# Nanobody mutations against a phage tail completion protein

The target is the tail completion protein of an uncultured Caudovirales phage.

Target sequence: MPASSIAVDVRGVLKTQLASITANVYDVIPESPIVPFAAVLPMNPYLEIEVFTKNTVRTKVNLMIVVGVASYSNAASLDNIEQLIISILAALPAGYEIGNISNPTPQLLASGSEVLAAEIEVTTRYTQTN

Starting nanobody, the first baseline (both chains are numbered sequentially): QVQLVESGGGLVQAGGSLRLSCAASGYTSSILLMGWFRQAPGKEREGVAAMQSSSSSTLYADSVKGRFTISRDKGKNTVYLQMDSLKPEDTATYYCAAVVLLDYDSLGYHWGQGTQVTVSS

Backbone model:
Amino acid sequence: MPASSIAVDVRGVLKTQLASITANVYDVIPESPIVPFAAVLPMNPYLEIEVFTKNTVRTKVNLMIVVGVASYSNAASLDNIEQLIISILAALPAGYEIGNISNPTPQLLASGSEVLAAEIEVTTRYTQTN
Amino acid sequence: QVQLVESGGGLVQAGGSLRLSCAASGYTSSILLMGWFRQAPGKEREGVAAMQSSSSSTLYADSVKGRFTISRDKGKNTVYLQMDSLKPEDTATYYCAAVVLLDYDSLGYHWGQGTQVTVSS
């Protein structure tokens, strides 16, 4: 793997921080994710170049943290996902901007199980020097 | 691999115009941004204008805003730099550049060979 990259130095670092909150941290949401989970996904647009000099690129990196909890009852599930969201926001590395947080919604998995899921929009900057 | 070929440089009197072209070839789907740098003798290479592939949003150096316009032809992976109201201080070698997305989302620079723009007073 390269010594400096967005996959390692941005998404990888974020995943490591989220692993302190939940054991189930994904790059790609599997068909049957283990709850509670967090997944770190690129948004659209994923990368926006802000600075482009001879030997430096600064990139705005737009990510979506998808969180999910078990859907046992509306009240318990809402409390659980709310606590997970709050914990994630507190664990974000320095330099993250928090965007919209979606309302939690039930999602029916291929297994037939239901999760309560939400999306947290986050943005950070990544500088690469050459 | 991405390759960049510039054209359109030359000698022009102050107040004149030139249009530079940069054609990208090779693995162009990985290009996030294309743009132009310039380097005058004894100075560092500096950014002039750039355009992001996904949004067509543009970046301009303050010294060229209102005088230079970057545009592109999506079908041919070609960007253009229209340079109007040229000044002697715009004299430089102009380089096409691209930022490409590589494995593990690392970023790579690709540079053209450069084209000379000379603005006489």
């Amino acid at each position: 793997m390269p010594a400096s990259s967005i996959a390692v130095d941005v998404r990888g670092v974020l995943k490591t921080q989220l692993a302190s909150i939940t054991a189930n941290v994904y790059d790609v949401i599997p068909e049957s994710p283990i709850v509670p989970f967090a997944a770190v996904l690129p948004m659209n647009p994923y990368l926006e170049i802000e600075v482009f000099t001879k030997n430096t690129v600064r990139t705005k990196v737009n990510l979506m943290i998808v969180v999910g909890v078990a859907s046992y009852s509306n009240a318990a599930s809402l409390d659980n996902i709310e606590q997970l969201i709050i914990s994630i926001l507190a664990a974000l590395p320095a330099g993250y901007e928090i965007g919209n947080i979606s309302n939690p919604t039930p999602q029916l998995l291929a297994s037939g199980s239901e999760v309560l899921a939400a999306e947290i929009e986050v943005t950070t900057r990544y500088t690469q020097t050459n | 691999q991405v390759q960049l070929v510039e054209s359109g440089g030359g000698l022009v009197q102050a107040g004149g115009s030139l249009r530079l072209s940069c054609a990208a070839s090779g693995y162009t789907s990985s290009i996030l941004l294309m743009g132009w740098f310039r380097q005058a003798p004894g100075k560092e290479r500096e950014g002039v204008a750039a355009m992001q592939s996904s949004s067509s949003s543009t970046l301009y150096a303050d010294s060229v805003k209102g005088r230079f316009t970057i545009s592109r032809d999506k079908g041919k992976n070609t960007v253009y730099l229209q340079m109007d109201s040229l000044k002697p201080e715009d004299t430089a070698t102009y380089y096409c550049a691209a930022v490409v997305l590589l494995d593990y989302d690392s970023l790579g620079y690709h540079w053209g060979q450069g084209t000379q723009v000379t603005v006489s007073s």

No affinity measurements support what follows; every structure and outcome is a computed prediction.

## Mutant 1: Y104H + L107V

Both mutations lie in the binder's CDR3. The backbone of Y104 hydrogen-bonds to target S5 and A7, while L107 rests against target V57 and Q128 and bonds to Q128 through its backbone. What would you expect the pair to do to binding strength?

Result: Probably weaken it, so the baseline stays. The mutant cannot be placed reliably on the target. Valine may be too short to replace the leucine, though either mutation could be responsible.

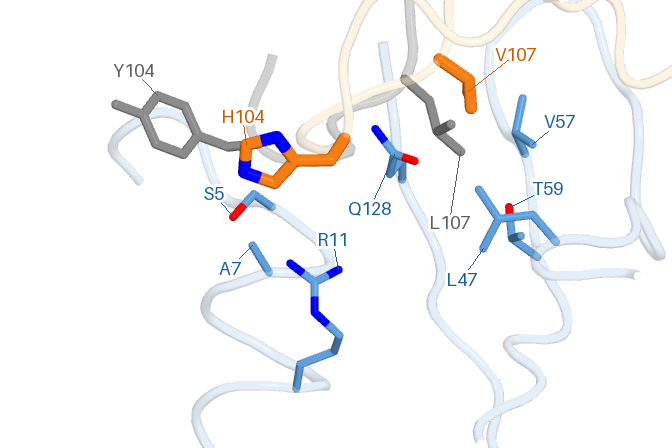
Binder L107V and Y104H near target S5, A7, V57 and Q128, with old side chains gray, new ones orange and target residues blue. Dashes in these pictures mark polar contacts in a single prediction; the description keeps to bonds found in a majority of the models.

## Mutant 2: Y104D + G108Q

In CDR3, binder Y104 makes backbone bonds to target S5 and A7, and G108 only grazes target Q128. What verdict would you give these mutations?

Result: Unfavourable; predicted binding goes down. No dependable model of the complex emerges. Glycine allows backbone shapes that glutamine disfavours, which might matter here, but its effect cannot be separated from that of the aspartate.

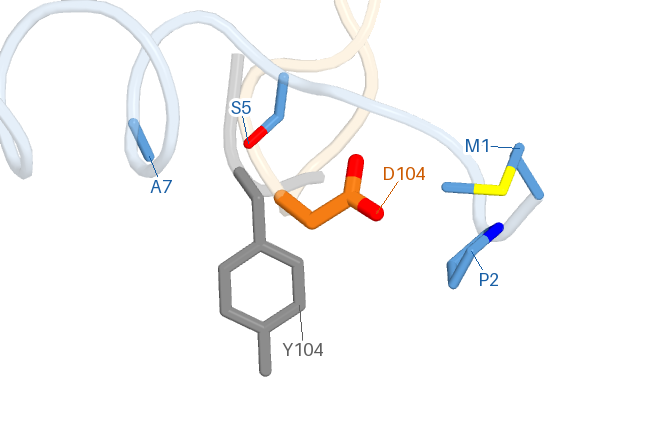
Binder Y104D beside target M1, P2, S5 and A7.

## Mutant 3: D105V + Y109V

In CDR3, binder D105 forms a salt bridge with target R11, hydrogen-bonds to Y46 and contacts I6. Binder Y109 lies against target F52, V57 and N130 and bonds to the backbone of T53, T56 and V57. Could two valines give a tighter hold?

Result: No, a looser hold is predicted. The binding geometry becomes uncertain. Valine's side chain offers neither charge nor hydrogen bonds, so both sets of polar contacts are plausibly lost.

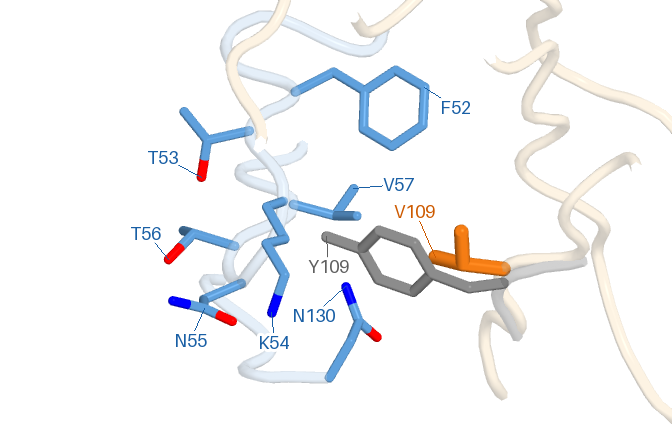
Binder Y109V among target residues F52 to V57 and N130.

## Mutant 4: L33P + L101D

Binder L33, in CDR1, sits against target I49 and F52, and L101, in CDR3, against target L47. Briefly: these mutations and binding?

Result: They impair it severely in the prediction. No trustworthy complex is found. Proline may distort the backbone, and aspartate would put a charge against a hydrophobic strand.

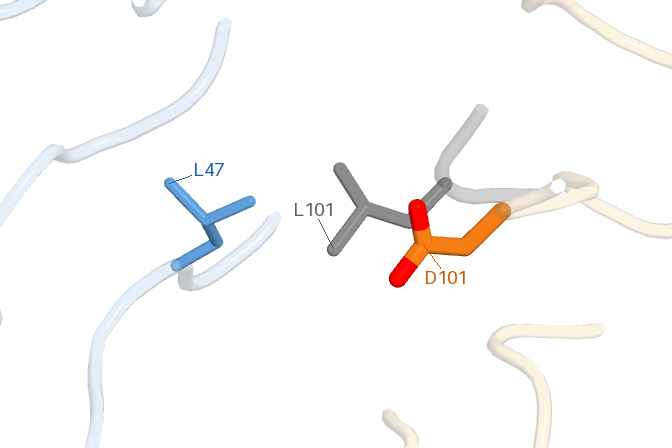
Binder L101D beside target L47, with the mutant laid onto the baseline's pose.

## Mutant 5: Q52N + Y109K

Binder Q52, in CDR2, touches target E48 and I49 and bonds to the I49 backbone. Y109, in CDR3, contacts target F52, V57 and N130 and bonds to nearby backbone. What do you expect to happen to binding strength, if anything?

Result: It probably rises greatly, and this mutant becomes the baseline. N52 keeps the glutamine's contacts. K109 still touches F52 and V57, but gives up N130 and the tyrosine's hydrogen bonds for one to the backbone of target K54. Binder S55 gains a hydrogen bond to target E48, and binder L59 meets target E50. The shorter asparagine may let CDR2 settle closer, while lysine combines a greasy stem with a polar tip. Neither mutation can claim the gain alone.

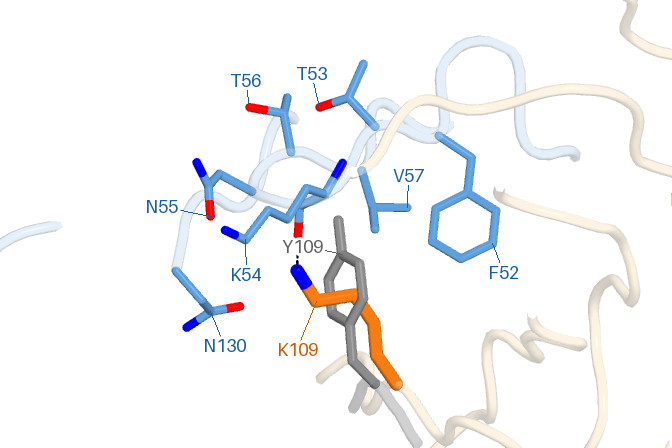
Binder Y109K with target F52, K54, V57 and their neighbours.

## Mutant 6: N52Y + D105V

Binder N52 fits against target E48 and I49. Binder D105 pairs with target R11 and contacts I6 and Y46. What is your verdict on this pair?

Result: Strongly unfavourable; predicted binding drops far below the baseline. The mutant has no well-defined placement. Tyrosine may crowd the strand, and valine cannot form the salt bridge.

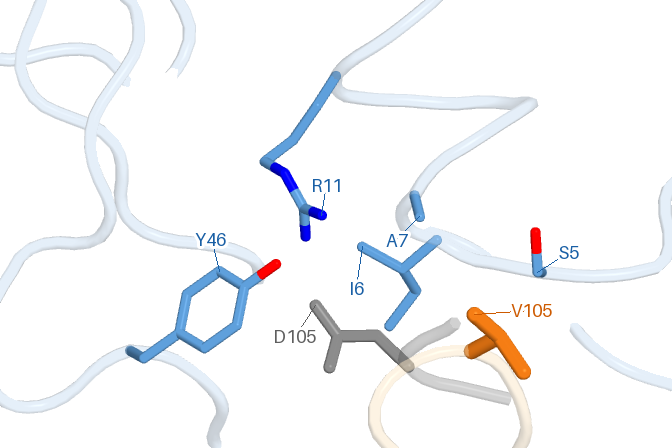
Binder D105V near target I6, R11 and Y46, overlaid on the baseline's pose.

## Mutant 7: S55W + L107A

Binder S55, in CDR2, hydrogen-bonds to target E48. Binder L107 covers target V57 and makes a backbone bond to Q128. Could these mutations tighten the hold?

Result: No, the computed hold is much looser. With no reliable structure, the reasons are tentative: tryptophan puts bulk where a small hydroxyl served, and alanine probably leaves V57 uncovered.

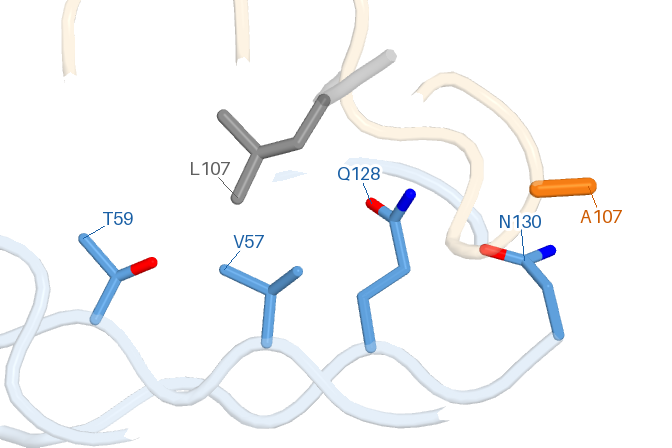
Binder L107A near target V57 and Q128, superposed on the baseline's pose.

## Mutant 8: Y104H + S106H

In CDR3, binder Y104 shares a backbone hydrogen bond with target A7, and S106 brushes target S4, S5 and Q128. In short: two histidines and binding?

Result: Essentially no predicted effect, and the baseline stays. H104 keeps the A7 bond and adds a backbone bond to S5. H106 bonds to Q128 and the backbone of S4. These bonds may merely replace ones to water. The tolerance of H104 here also points to L107V as the likelier problem in mutant 1, although the baselines differ.

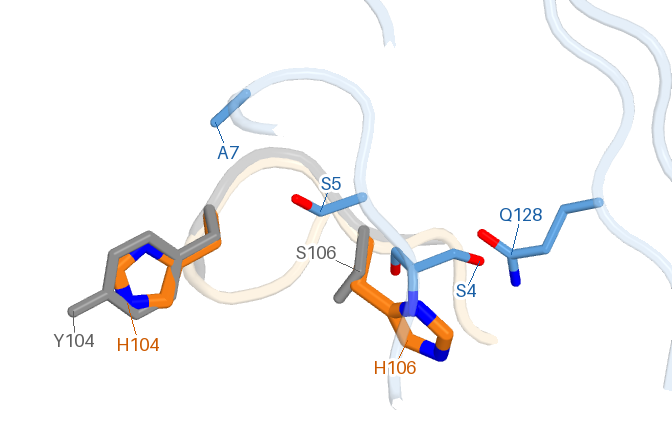
Binder Y104H and S106H with target S4, S5, A7 and Q128.

## Mutant 9: N52E + Y104N

Binder N52 lies against target E48 and I49, and binder Y104 bonds backbone to backbone with target A7. How would you expect binding strength to respond?

Result: It probably weakens a great deal. E52 keeps the asparagine's contacts but brings a negative charge close to E48, and N104 only skims S5 and A7. Binder S55 and L59 lose their contacts with target E48 and E50. CDR3 gains contacts with target A7, T53 and Y126, evidently too little to compensate. Repulsion from E48 is a likely cause, though it is not isolated.

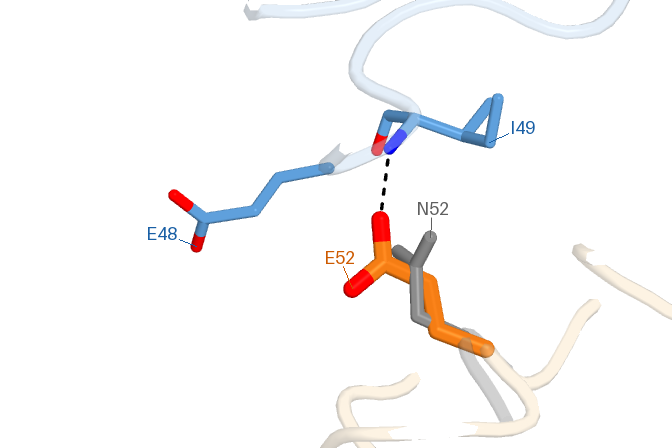
Binder N52E beside target E48 and I49.

## Mutant 10: L107N + K109N

Binder L107 and K109 both touch target V57. K109 also meets target F52 and bonds to the K54 backbone. What verdict would you give two asparagines?

Result: Very unfavourable; predicted binding falls sharply. The model cannot settle on a complex. Asparagine is probably too polar to replace leucine and too short to match lysine's reach.

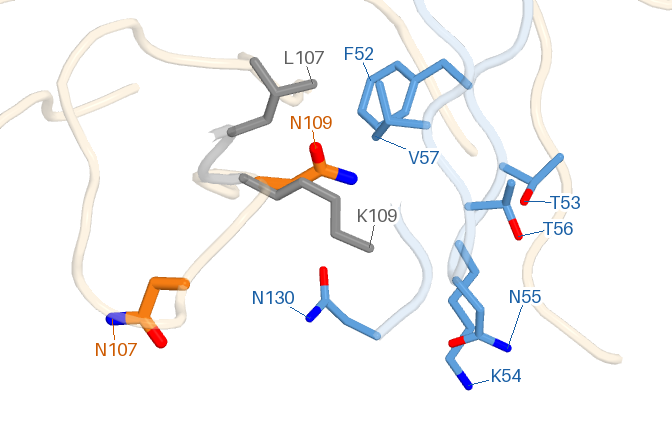
Binder K109N and L107N near target F52, K54 and V57, laid onto the baseline's pose.

## Mutant 11: N52V + S55E

In CDR2, binder N52 contacts target E48 and bonds to the I49 backbone, while S55 bonds to E48. Could this pair make the binder hold on more tightly?

Result: No, a far looser hold is expected. The docking is again unreliable. Valine lacks asparagine's hydrogen-bonding amide, and glutamate would likely repel E48.

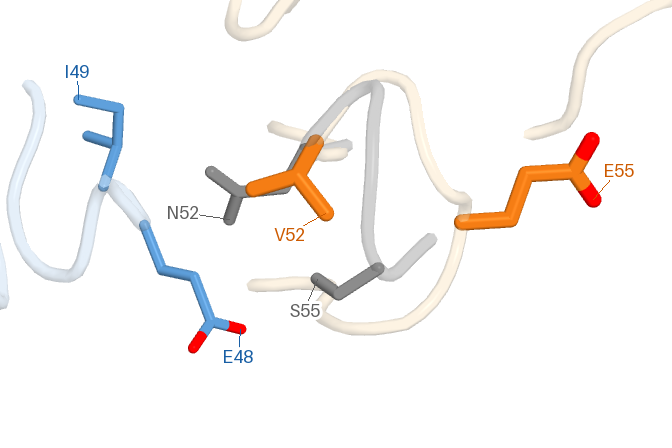
Binder N52V and S55E by target E48 and I49, overlaid on the baseline's pose.

## Mutant 12: L107I + K109Y

Binder L107 rests on target V57, and K109 touches target F52 and V57 and bonds to the K54 backbone. The mutations install a leucine isomer and restore the starting tyrosine. Briefly: the effect on binding?

Result: A large predicted impairment. I107 keeps V57 and the backbone bond to target Q128, and also leans on Q128. Y109 touches V57 and N130 and bonds to the T53 and T56 backbone, but loses F52. Binder A50 picks up F52, while binder V99 loses V57. The contacts do not readily explain so large a drop. It suggests that lysine mattered in mutant 5, although isoleucine's branching could also be costly.

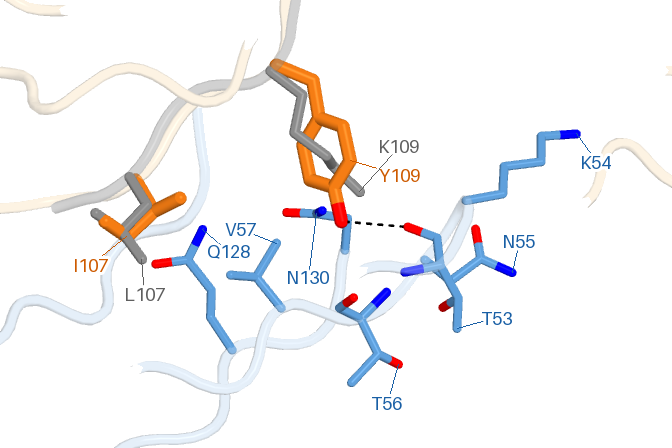
Binder K109Y and L107I with target T53, T56, V57, Q128 and N130.

## Mutant 13: L32F + L101P

Binder L32, in CDR1, lies against target L47 and I49, and binder L101 also touches L47. What would you expect these mutations to do to binding?

Result: Probably weaken it drastically. No convincing arrangement is found. Phenylalanine may be too large for this spot, and proline may bend CDR3 away from L47.

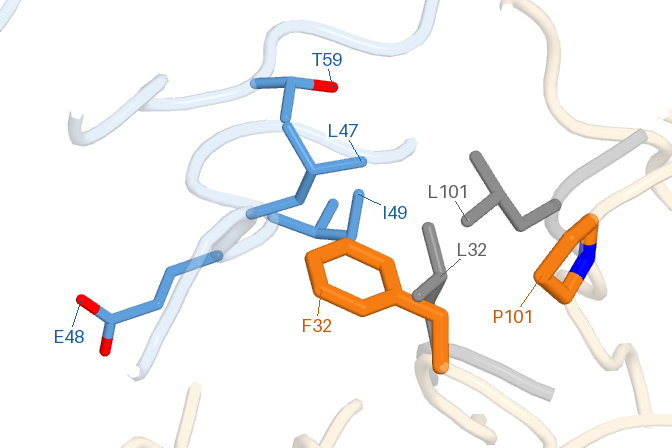
Binder L32F and L101P near target L47 and I49, superposed on the baseline's pose.

## Mutant 14: L33H + S54M

Binder L33 contacts target I49 and F52, while S54, in CDR2, just reaches target P45 and L47. What is your verdict?

Result: Highly unfavourable; computed binding goes far down. The binder's position is left in doubt. A polar ring probably suits I49 and F52 poorly, and methionine may not find room.

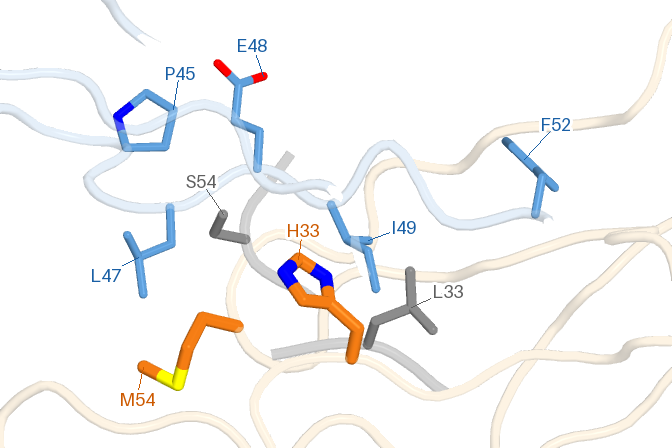
Binder L33H and S54M with target P45, L47, I49 and F52.

## Mutant 15: Y104D + D105E

Binder Y104 makes a backbone bond to target A7. Binder D105 bridges to target R11, contacts I6 and Y46, and hydrogen-bonds to both. Could these mutations give a tighter hold?

Result: Yes, a tighter hold is predicted, and this becomes the baseline. D104 only grazes S5 and A7. E105 keeps the salt bridge and the backbone bond to I6, and now rests on A7 instead of I6 and Y46. Binder L107 reaches target Y126, and framework E44 forms a salt bridge with target K54. The longer acid may let the loop sit better while holding R11, but the credit belongs to the pair. In hindsight, G108Q looks the likelier liability in mutant 2.

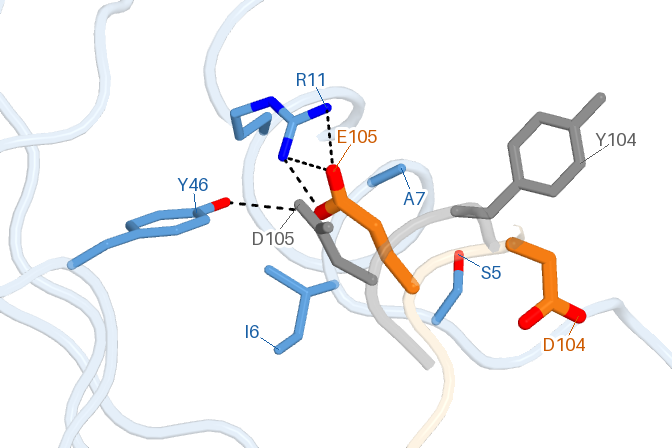
Binder D105E and Y104D with target I6, A7, R11 and Y46.

## Mutant 16: L33Y + L101W

Binder L33 meets target I49 and F52, and binder L101 meets target L47. Two aromatic replacements and binding?

Result: They are predicted to impair it greatly. The complex cannot be modelled with assurance. Both rings are much bulkier than leucine and may push the surfaces apart.

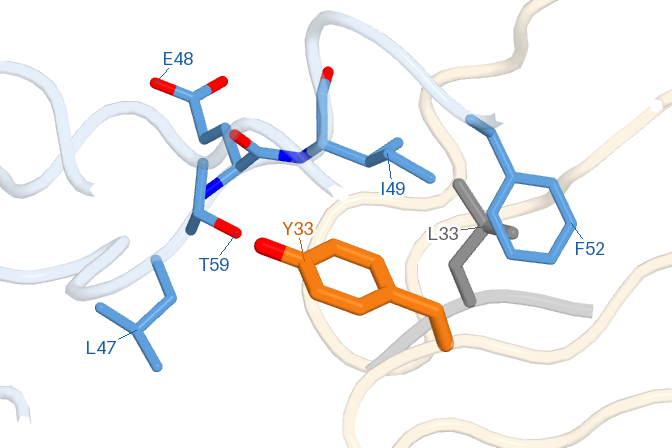
Binder L33Y beside target L47, I49 and F52.

## Mutant 17: L32V + S54G

Binder L32 touches target L47 and I49, and binder S54 lightly contacts target P45 and L47. What do you expect these smaller residues to do to binding strength?

Result: Probably increase it, making this the new baseline. V32 keeps both contacts, and G54 brushes only P45. Binder L101 now reaches target Y46 and binder L107 reaches target I6, though the salt bridge from binder E44 to target K54 disappears. Less bulk may allow closer seating, with neither mutation tested alone.

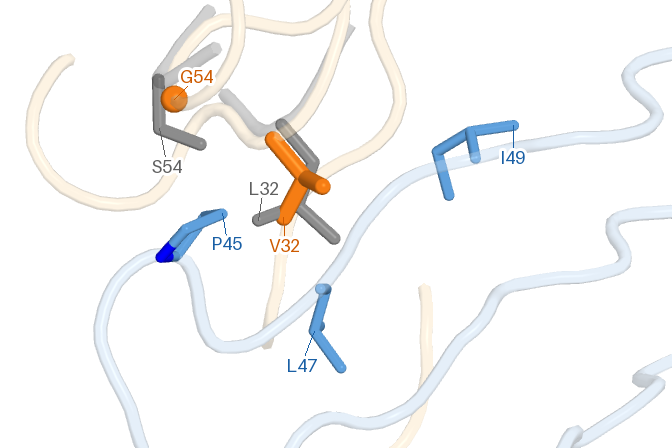
Binder L32V and S54G with target P45, L47 and I49.

## What this target wants

The best design is mutant 17, carrying L32V + Q52N + S54G + Y104D + D105E + Y109K. It is predicted to bind far better than the starting nanobody, with a confidently modelled interface.

Final sequence: QVQLVESGGGLVQAGGSLRLSCAASGYTSSIVLMGWFRQAPGKEREGVAAMNSGSSSTLYADSVKGRFTISRDKGKNTVYLQMDSLKPEDTATYYCAAVVLLDDESLGKHWGQGTQVTVSS

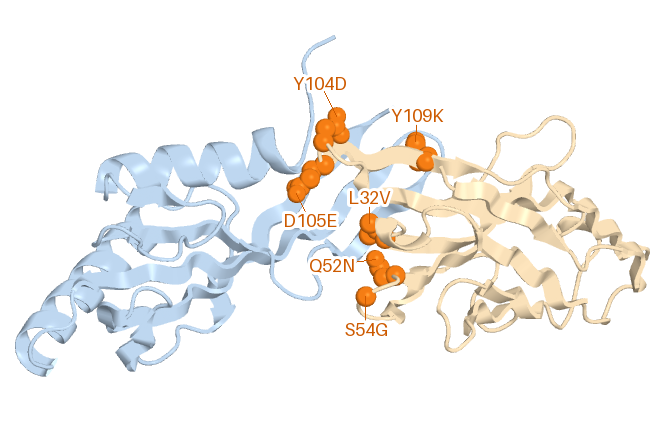
The final complex, with the target pale blue, the binder pale orange and the mutated side chains as orange spheres.

All mutations came in pairs, so single-position preferences are inferences. The predictions favour medium-sized aliphatic side chains over the target's hydrophobic strands: binder V32, L33 and L101 around target L47 and I49, and binder L107 on target I6, V57 and Y126. Target F52 is enclosed by binder L33, F37, A97, V99 and the stem of K109, a residue that also bonds to the target's K54 backbone.

Near target E48, they favour small, neutral, polar residues such as binder N52 and S55, with little bulk at binder position 54. Target R11 calls for an acid at binder position 105, glutamate in the best design. Binder positions 104 and 106 appear more forgiving.

The predictions argue against negative charge beside target E48, against rings, proline among them, at binder positions 32, 33 and 101, and against removing the acid at 105 or replacing L107 or K109.